# Redesigning a nanobody surface against a GNAT acetyltransferase

The target is an acetyltransferase of the GNAT family from Eubacteriales; such enzymes move an acetyl group from acetyl-CoA onto another molecule. The sequence shown may be one domain of it.

Target sequence: MNIERNGLTWEIFDSIRRYADMQIYEKTDIIEALKNTLYSVVIYDRKKPVAIGRIVGDGRIAFFIKDVVVHPDYRNKHVGTMVVNELLDYIESCCCENPYIGLMAMPHTEEFYEKFGFIARPTERYGAGMICLNRRKV

The binder is a nanobody, a single antibody domain that usually grips its target through three loops, CDR1, CDR2 and CDR3.

Starting design: QVQLVETGGGLVQPGGSLRLSCTASGFTSGIFTMTWYRQAPGKQRELVAVIRLKRGYTNYTDSVRGRFTISRDNTKNMVYLQMNSLKPEDTAVYYCNVADGDSWGQGTQVTVSS

The two are predicted to dock like this:
Amino acid sequence: MNIERNGLTWEIFDSIRRYADMQIYEKTDIIEALKNTLYSVVIYDRKKPVAIGRIVGDGRIAFFIKDVVVHPDYRNKHVGTMVVNELLDYIESCCCENPYIGLMAMPHTEEFYEKFGFIARPTERYGAGMICLNRRKV
Amino acid sequence: QVQLVETGGGLVQPGGSLRLSCTASGFTSGIFTMTWYRQAPGKQRELVAVIRLKRGYTNYTDSVRGRFTISRDNTKNMVYLQMNSLKPEDTAVYYCNVADGDSWGQGTQVTVSS
Repeated sequence: MNIERNGLTWEIFDSIRRYADMQIYEKTDIIEALKNTLYSVVIYDRKKPVAIGRIVGDGRIAFFIKDVVVHPDYRNKHVGTMVVNELLDYIESCCCENPYIGLMAMPHTEEFYEKFGFIARPTERYGAGMICLNRRKV
Repeated sequence: QVQLVETGGGLVQPGGSLRLSCTASGFTSGIFTMTWYRQAPGKQRELVAVIRLKRGYTNYTDSVRGRFTISRDNTKNMVYLQMNSLKPEDTAVYYCNVADGDSWGQGTQVTVSS
């Protein structure tokens, strides 16, 4: 398999999320989001994109990992590990001494991320992660 | 296939210290992350400490931060967990693993009791 850095396009983003049955965004929103993406990874099996991941953040202090998506047929083939290792390697190449690195894990993926040293919150020192979902379509 | 061996556990009094060792063998690709976990009786396995091997970045769960230190021997594929100021709540079987690990080692028992 081959790794492409900073090569995530709206077509690949949209395609792989559809294969994984994830929420779909409009083309123009994807394009704008990718312009503001700090770093991205695409994993290829030959010419087929089979996994993606990206980072949003300031490039020094704060990094948020987004859109770690693996094509369903490539699950349990260590492809997700390749993505996360590449994203963390990038962060570690440019971060300050004590960076803030976070993500929101999908249900039942927490153990996968713990293998890389992510700590599920809440803890005694840190409160829960917080999200605000505004689904206005009803 | 990756084999994981944990050593260095034992019985110690509260406030004492232990140093655990982890070796990983049987891999065909590079190892990027090594992680210590622990599992107390009747509880889920929980993360304790992690080291990213390329640049040496570390992280710890809150309950051990400042007391435990994860480190790597620069000349060996060995990772250590130095455990200081041990408390009864640190009593557990300690395991190490890698991000691509499909199985667990036997672990090493740490018991903190007066």

Numbering runs sequentially along each chain, so it does not follow an antibody scheme. Everything below is computed, not measured: a structure prediction model supplies the poses, and its judgement of each variant's interface supplies the binding changes.

In the starting pose, CDR2 lies along a target helix rich in acid. Binder R52 pairs with target E92 and hydrogen-bonds to N85, binder K54 pairs with D89, and binder R55 rests against E92 and S93. Binder Y57 also lies on E92. CDR1 brings F32 to target N85, T33 to F116, and T35 to the backbone of K115. CDR3 adds A99 against target F116 and D100 beside H78 and T81.

Each mutant below is compared with the parent sequence, meaning the best design so far. Try to guess each answer before reading the result.

## R52A

R52 sits in CDR2. In the parent sequence it forms a salt bridge with target E92, hydrogen-bonds to N85 and lies against L88. The mutation leaves only a methyl group. I'm tempted to drop R52A from the panel. Would that mean missing a better binder?

Result: No, drop it; predicted binding declines, and the parent sequence stays. The model no longer places residue 52 with confidence. Alanine has neither the charge nor the hydrogen-bonding groups to replace what arginine offers E92 and N85, which probably explains the loss.

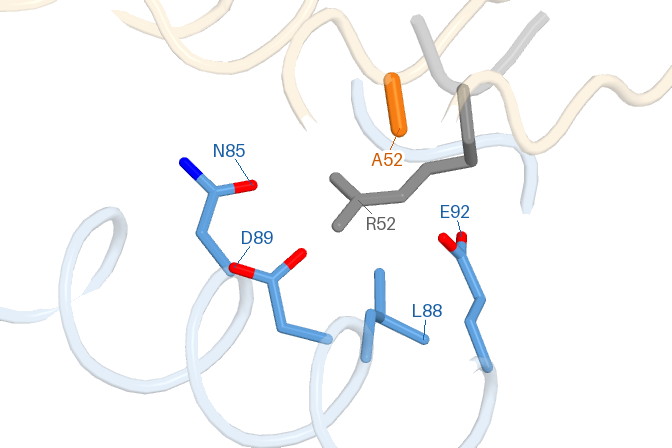
R52A with target residues N85, L88, D89 and E92; the old side chain is gray, the new one orange and the target blue. Only one of the repeated predictions is pictured each time, with dashes for its possible hydrogen bonds; the text follows the consensus of the predictions, so the two can differ.

## N59P

N59 lies near the end of CDR2, where it makes only light contact with target G117 and I119. With N59P, is binding to the target tightened or loosened?

Result: Loosened, by the model's prediction, so the parent sequence is unchanged. The position of P59 is no longer confidently predicted. The old side chain had little contact to lose, so the likelier problem is proline itself, whose rigid ring restricts the backbone.

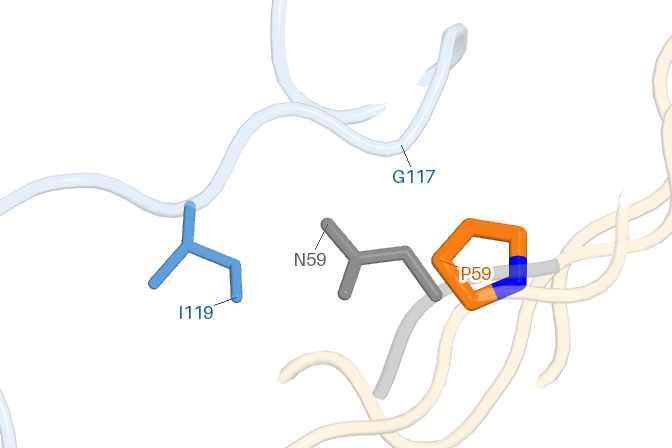
N59P beside target residues G117 and I119.

## T33Q

T33, in CDR1, rests against target F116. Glutamine is longer, and still polar. Tell me whether T33Q affects how the binder binds the target.

Result: It seems to: predicted binding weakens, and the parent sequence carries on. Q33 has no confident placement in the model. A plausible reading is that the longer side chain is too large for a spot that a small threonine fills.

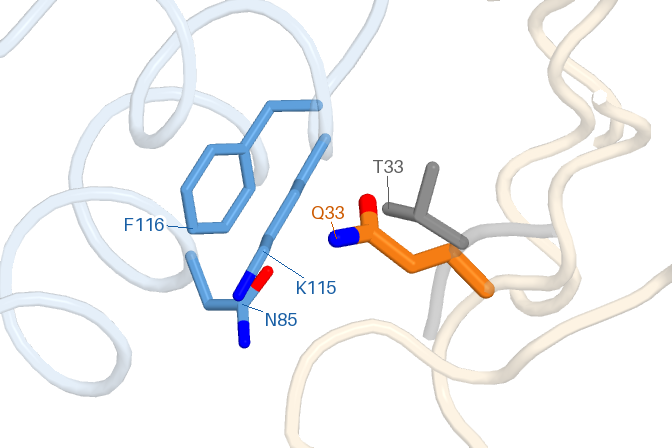
T33Q near target residues N85, K115 and F116.

## D102E

D102 is in CDR3, at the margin of the interface, with a slight contact to target H78. The mutation keeps the negative charge and lengthens the side chain. I'm tempted to drop D102E from the panel. Would that mean missing a better binder?

Result: No, it is predicted to bind about the same, and the parent sequence is kept. E102 makes the same slight contact with H78. Elsewhere, binder N59 gains a hydrogen bond to the backbone of target G117, without a visible benefit overall. Like charge in a marginal place probably explains the small effect.

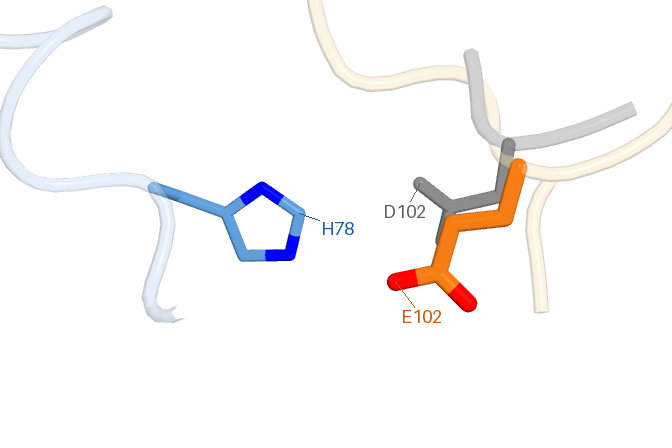
D102E with target residue H78.

## N59A

Here is CDR2 position 59 again, still asparagine in the parent sequence and still only lightly touching target G117 and I119. Alanine trims the side chain without proline's rigidity. With N59A, is binding to the target tightened or loosened?

Result: Seemingly neither, in the prediction; the parent sequence remains. A59 keeps a light contact with G117, while binder Y57 loses its contacts with target E92 and C95. The asparagine side chain was contributing little in this pose, so there was probably little to lose by removing it.

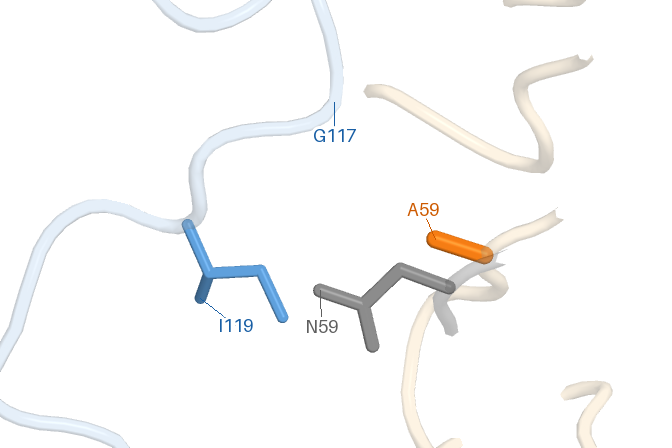
N59A beside target residues G117 and I119.

## F32G

F32, in CDR1, lays its aromatic ring against target N85. Glycine removes the side chain entirely. Tell me whether F32G affects how the binder binds the target.

Result: It seems to: predicted binding improves, and F32G joins the parent sequence. G32 keeps only a slight contact with N85, but binder T33 now hydrogen-bonds to N85, and binder N59 to the backbone of G117. Binder Y57 loses its contact with target C95. Perhaps removing a bulky, greasy ring from beside a polar asparagine lets polar neighbors do better there.

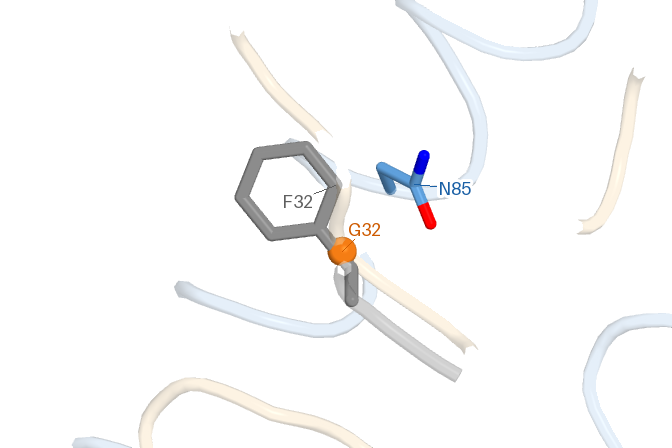
F32G next to target residue N85.

## R52S and Y57T

Both mutations fall in CDR2. In the new parent sequence, R52 forms salt bridges with target D89 and E92, hydrogen-bonds to the side chain and backbone of N85, and touches L88. Y57 lies against E92. Both become small, uncharged and polar. I'm tempted to drop R52S with Y57T from the panel. Would that mean missing a better binder?

Result: No, drop it; predicted binding falls sharply, and the parent sequence stands. Neither new residue is confidently placed. Losing arginine's positive charge beside two acids is a likely contributor, though the pair cannot show how much each mutation costs.

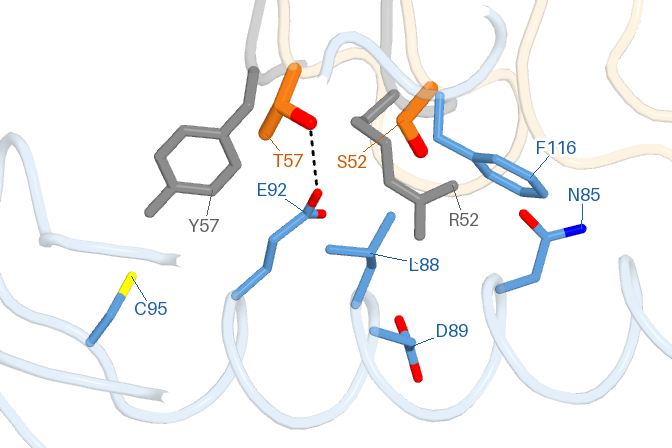
R52S and Y57T with target residues N85, L88, D89, E92, C95 and F116.

## R52Q and K54R

These are two more CDR2 mutations. R52 holds the same network with target N85, L88, D89 and E92, while K54 makes only slight contact with D89. Glutamine gives up the charge at 52; arginine retains it at 54. With R52Q and K54R together, is binding to the target tightened or loosened?

Result: Loosened, and by a large margin, the model predicts, so the parent sequence holds. Neither Q52 nor R54 has a confident position. Glutamine can hydrogen-bond but cannot form a salt bridge with D89 or E92, which may account for much of the drop. K54R's share stays unknown.

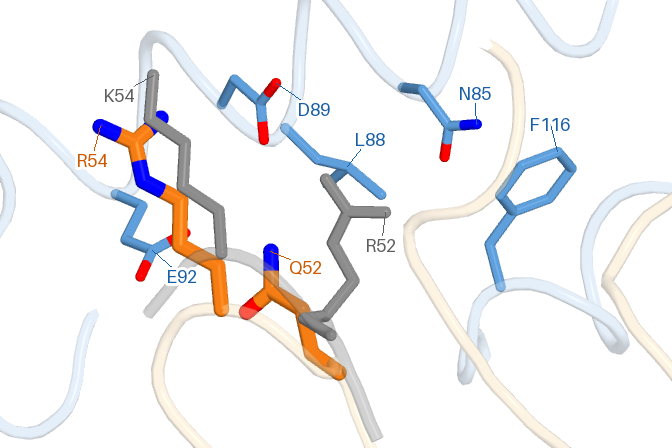
R52Q and K54R with target residues N85, L88, D89, E92 and F116.

## R55Y

R55, in CDR2, rests against target E92 and S93. The mutation swaps a charged, flexible chain for an aromatic ring with a hydroxyl. Tell me whether R55Y affects how the binder binds the target.

Result: It seems to: predicted binding improves, and R55Y is carried forward. Y55 covers E92 and S93 and also reaches D89, while binder K54 makes closer contact with D89. The broad ring probably offers more contact surface here, even though arginine's charge might have seemed the natural match for acids.

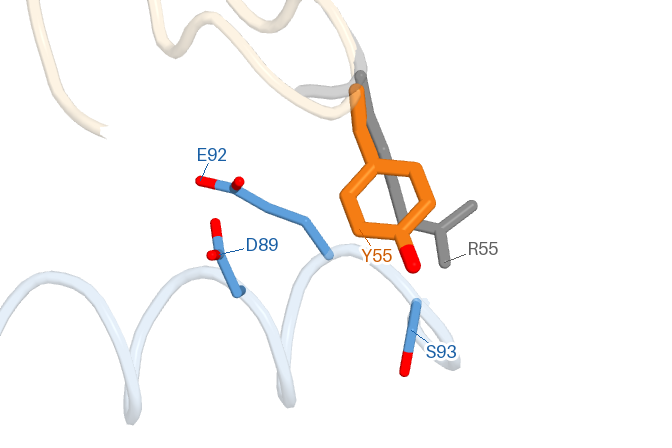
R55Y with target residues D89, E92 and S93.

## K54R and N59D

Both sites are in CDR2. K54 now sits against target D89, and N59 hydrogen-bonds to the backbone of G117. The first mutation keeps a positive charge; the second introduces a negative one. I'm tempted to drop K54R with N59D from the panel. Would that mean missing a better binder?

Result: No, drop it; predicted binding declines, and the parent sequence is retained. R54 still contacts D89 and gains a salt bridge to it, but D59 loses the hydrogen bond and touches G117 only lightly. That loss may outweigh the gain, although the two effects are not separated.

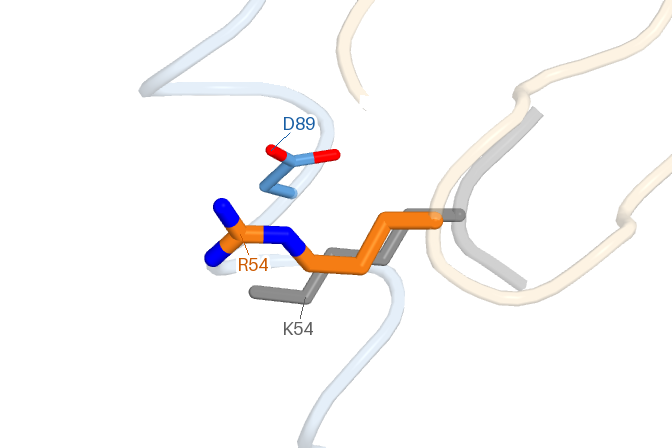
K54R beside target residue D89.

## T35I and R52Q

T35, in CDR1, hydrogen-bonds to the backbone of target K115. R52, in CDR2, keeps its salt bridges to D89 and E92, its hydrogen bonds to N85 and its contact with L88. With T35I and R52Q together, is binding to the target tightened or loosened?

Result: Loosened, and severely, according to the prediction; the parent sequence survives. Neither I35 nor Q52 is placed with confidence. Isoleucine has no polar group to offer the K115 backbone, and glutamine no charge for the acids, so both may contribute in proportions this mutant cannot reveal.

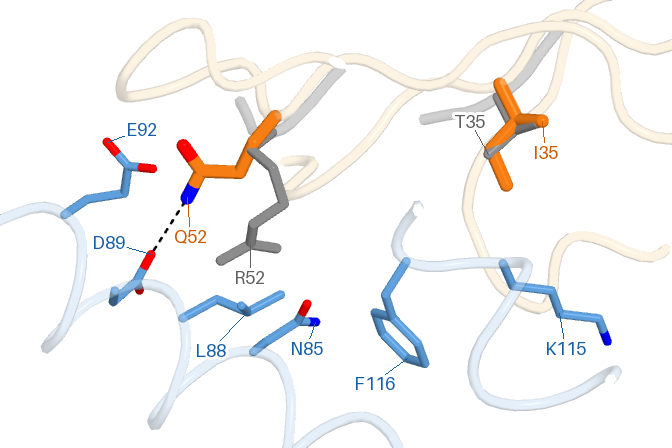
T35I and R52Q with target residues N85, L88, D89, E92, K115 and F116.

## T33A

T33, in CDR1, now hydrogen-bonds to target N85 as well as resting on F116. Alanine is close in size but lacks the hydroxyl. Tell me whether T33A affects how the binder binds the target.

Result: It seems to: predicted binding weakens greatly, so the parent sequence stays. A33 makes only a slight contact with K115. Binder V50 also loses F116, and Y55 loses D89, while binder D62 gains a contact with R125. The missing hydroxyl, and with it the N85 hydrogen bond, is the simplest explanation.

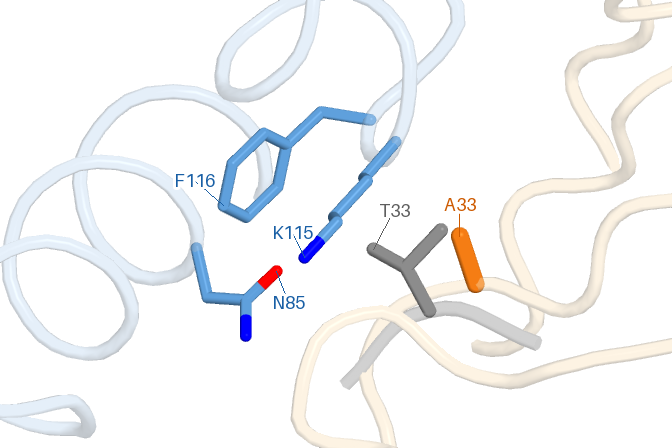
T33A near target residues N85, K115 and F116.

## Y57D and D100S

Y57, in CDR2, lies against target E92. D100, in CDR3, hydrogen-bonds to T81 and rests on it. One mutation adds a negative charge, the other removes one. I'm tempted to drop Y57D with D100S from the panel. Would that mean missing a better binder?

Result: No, drop it; a large loss of binding is predicted, and the parent sequence continues. Neither new residue has a confident position. An aspartate near E92 would set like charges against each other, a probable part of the trouble, but the cost of D100S cannot be separated out.

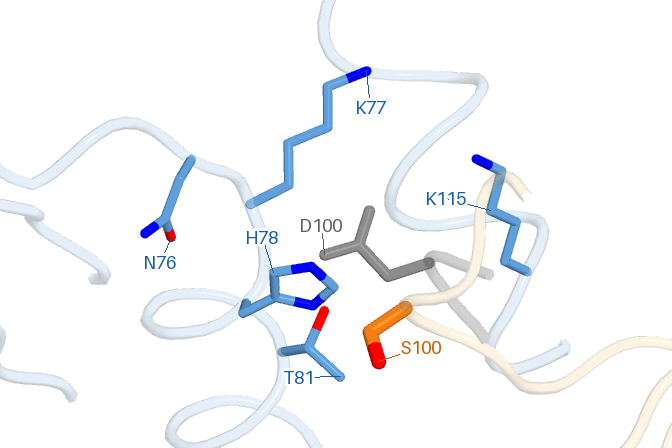
D100S, laid onto the earlier design's pose, with target residues N76, K77, H78, T81 and K115.

## Y55Q

Y55, in CDR2, spreads over target D89, E92 and S93. Glutamine is polar and has no ring. With Y55Q, is binding to the target tightened or loosened?

Result: Loosened, and strongly, in the model's view; the parent sequence is kept. Q55 still touches E92 but loses D89 and S93. Without an aromatic ring, the side chain probably offers too little surface to cover this patch.

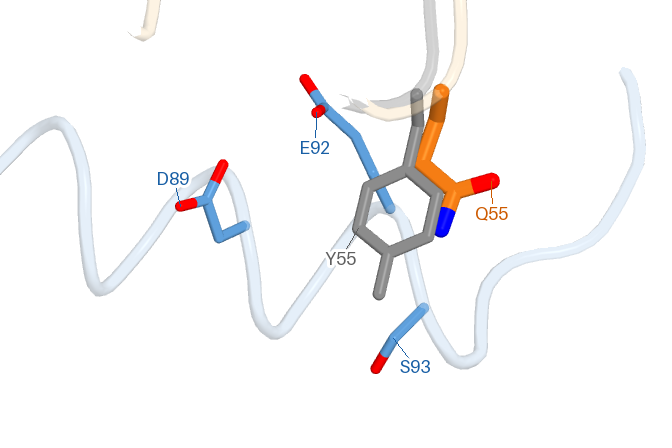
Y55Q with target residues D89, E92 and S93.

## Y55H

The same tyrosine, with the same three target neighbors, D89, E92 and S93, now becomes histidine. This side chain is also a ring, but smaller and more polar. Tell me whether Y55H affects how the binder binds the target.

Result: It seems to: predicted binding weakens, and the parent sequence remains. H55 keeps E92 and S93 but loses D89. The drop is plain rather than large, which fits the idea that a ring helps here and that tyrosine's greater size helps further.

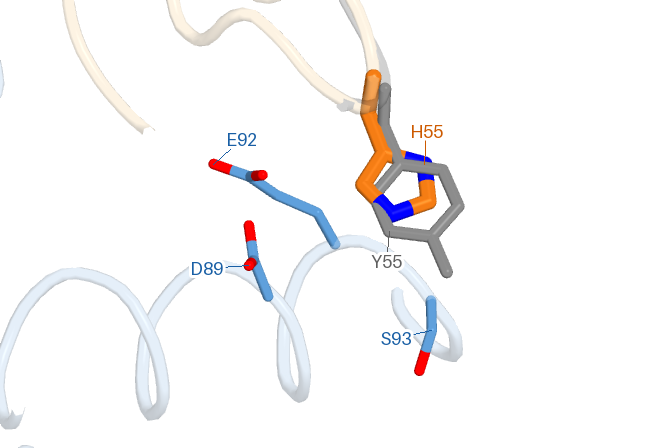
Y55H with target residues D89, E92 and S93.

## R52K

At CDR2 position 52, arginine still bridges target D89 and E92, hydrogen-bonds to N85 and touches L88. Lysine preserves the positive charge. I'm tempted to drop R52K from the panel. Would that mean missing a better binder?

Result: No, drop it; predicted binding declines steeply, and the parent sequence is unaltered. K52 is not confidently placed. Charge alone therefore seems insufficient. Arginine's larger head group can make several hydrogen bonds at once, which probably suits a site that pairs acids with N85.

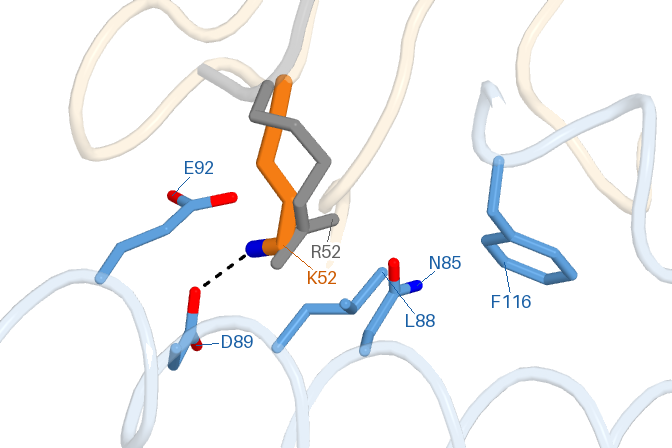
R52K with target residues N85, L88, D89, E92 and F116.

## Y57R and N59T

Both mutations are in CDR2. Y57 rests on target E92, and N59 hydrogen-bonds to the backbone of G117. The first mutation brings in a positive charge; the second exchanges an amide for a small hydroxyl-bearing side chain. With Y57R and N59T together, is binding to the target tightened or loosened?

Result: Tightened, by the model's prediction, and both mutations enter the parent sequence. R57 stays against E92, adds a salt bridge to it and hydrogen-bonds to the backbone of F116. T59 keeps its hydrogen bond to G117 and gains contact with G117 and I119. Binder R65 now sits near target R125, an unfavorable pairing of like charges. Opposite charges at R57 and E92 probably help, but the gain belongs to the pair.

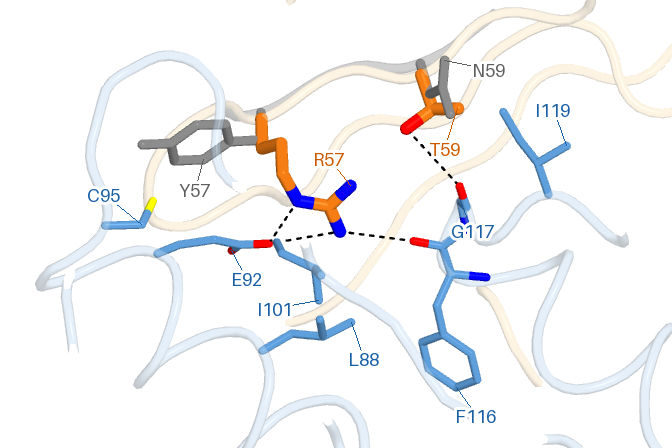
Y57R and N59T with target residues L88, E92, C95, I101, F116, G117 and I119.

## R52N

R52 retains its salt bridges to target D89 and E92, its hydrogen bonds to N85 and its contact with L88. Asparagine is shorter, polar and uncharged. Tell me whether R52N affects how the binder binds the target.

Result: It seems to: predicted binding weakens severely, and the parent sequence stands. The model gives N52 no confident placement. Asparagine is probably too short, and it lacks the charge to pair with the acids.

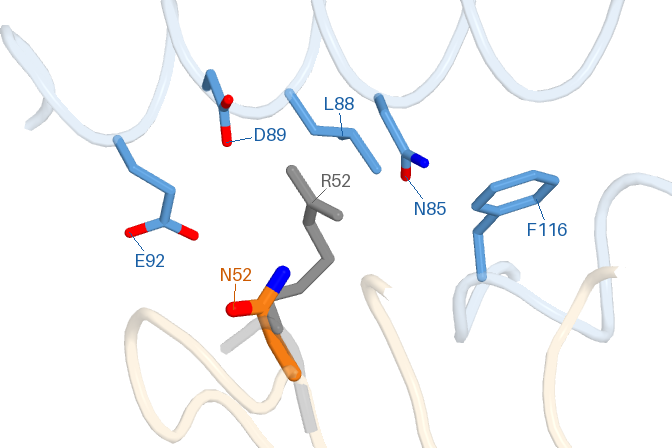
R52N with target residues N85, L88, D89, E92 and F116.

## The design at the end

The best design carries F32G, R55Y, Y57R and N59T.

Final design: QVQLVETGGGLVQPGGSLRLSCTASGFTSGIGTMTWYRQAPGKQRELVAVIRLKYGRTTYTDSVRGRFTISRDNTKNMVYLQMNSLKPEDTAVYYCNVADGDSWGQGTQVTVSS

Its predicted binding is far better than the starting design's, and its interface is modelled with confidence. Whether it binds in reality is unknown.

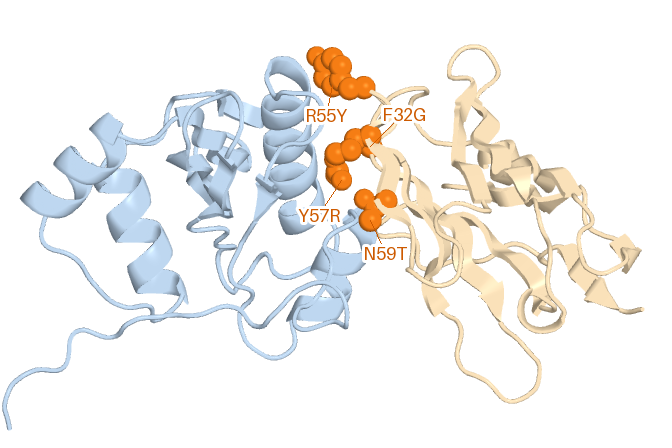
The whole final complex, with the target pale blue, the binder pale orange and the side chains that differ from the start shown as orange spheres.

## What this target wants from a binder

The predictions favor a CDR2 that matches the target's acidic helix. Position 52 is the clearest case: arginine reaches D89, E92 and N85 together, and every replacement tried loses. Alanine, lysine and asparagine fail alone, so both the charge and arginine's particular shape seem to matter. Serine and glutamine were tried only alongside other mutations.

Position 55 favors a large aromatic side chain. Tyrosine outdoes arginine, histidine and glutamine over E92 and S93, so a positive charge is not the best answer at every site near an acid. At 57, arginine looks promising beside E92, though it was tested only together with N59T. Avoid a negative charge there, with the caution that Y57D was also paired.

Position 59 tolerates alanine, at least in the starting design, but not proline. Threonine makes good contacts with G117 and I119, again with shared credit. At 54, keep a positive charge near D89; whether arginine could replace lysine remains open.

In CDR1, position 33 favors a small side chain with a hydroxyl: glutamine and alanine both lose. Glycine beats phenylalanine at 32. T35 and, in CDR3, D100 make useful-looking polar contacts and are worth keeping, but neither was tested alone. D102 sits at the margin, where a conservative change matters little.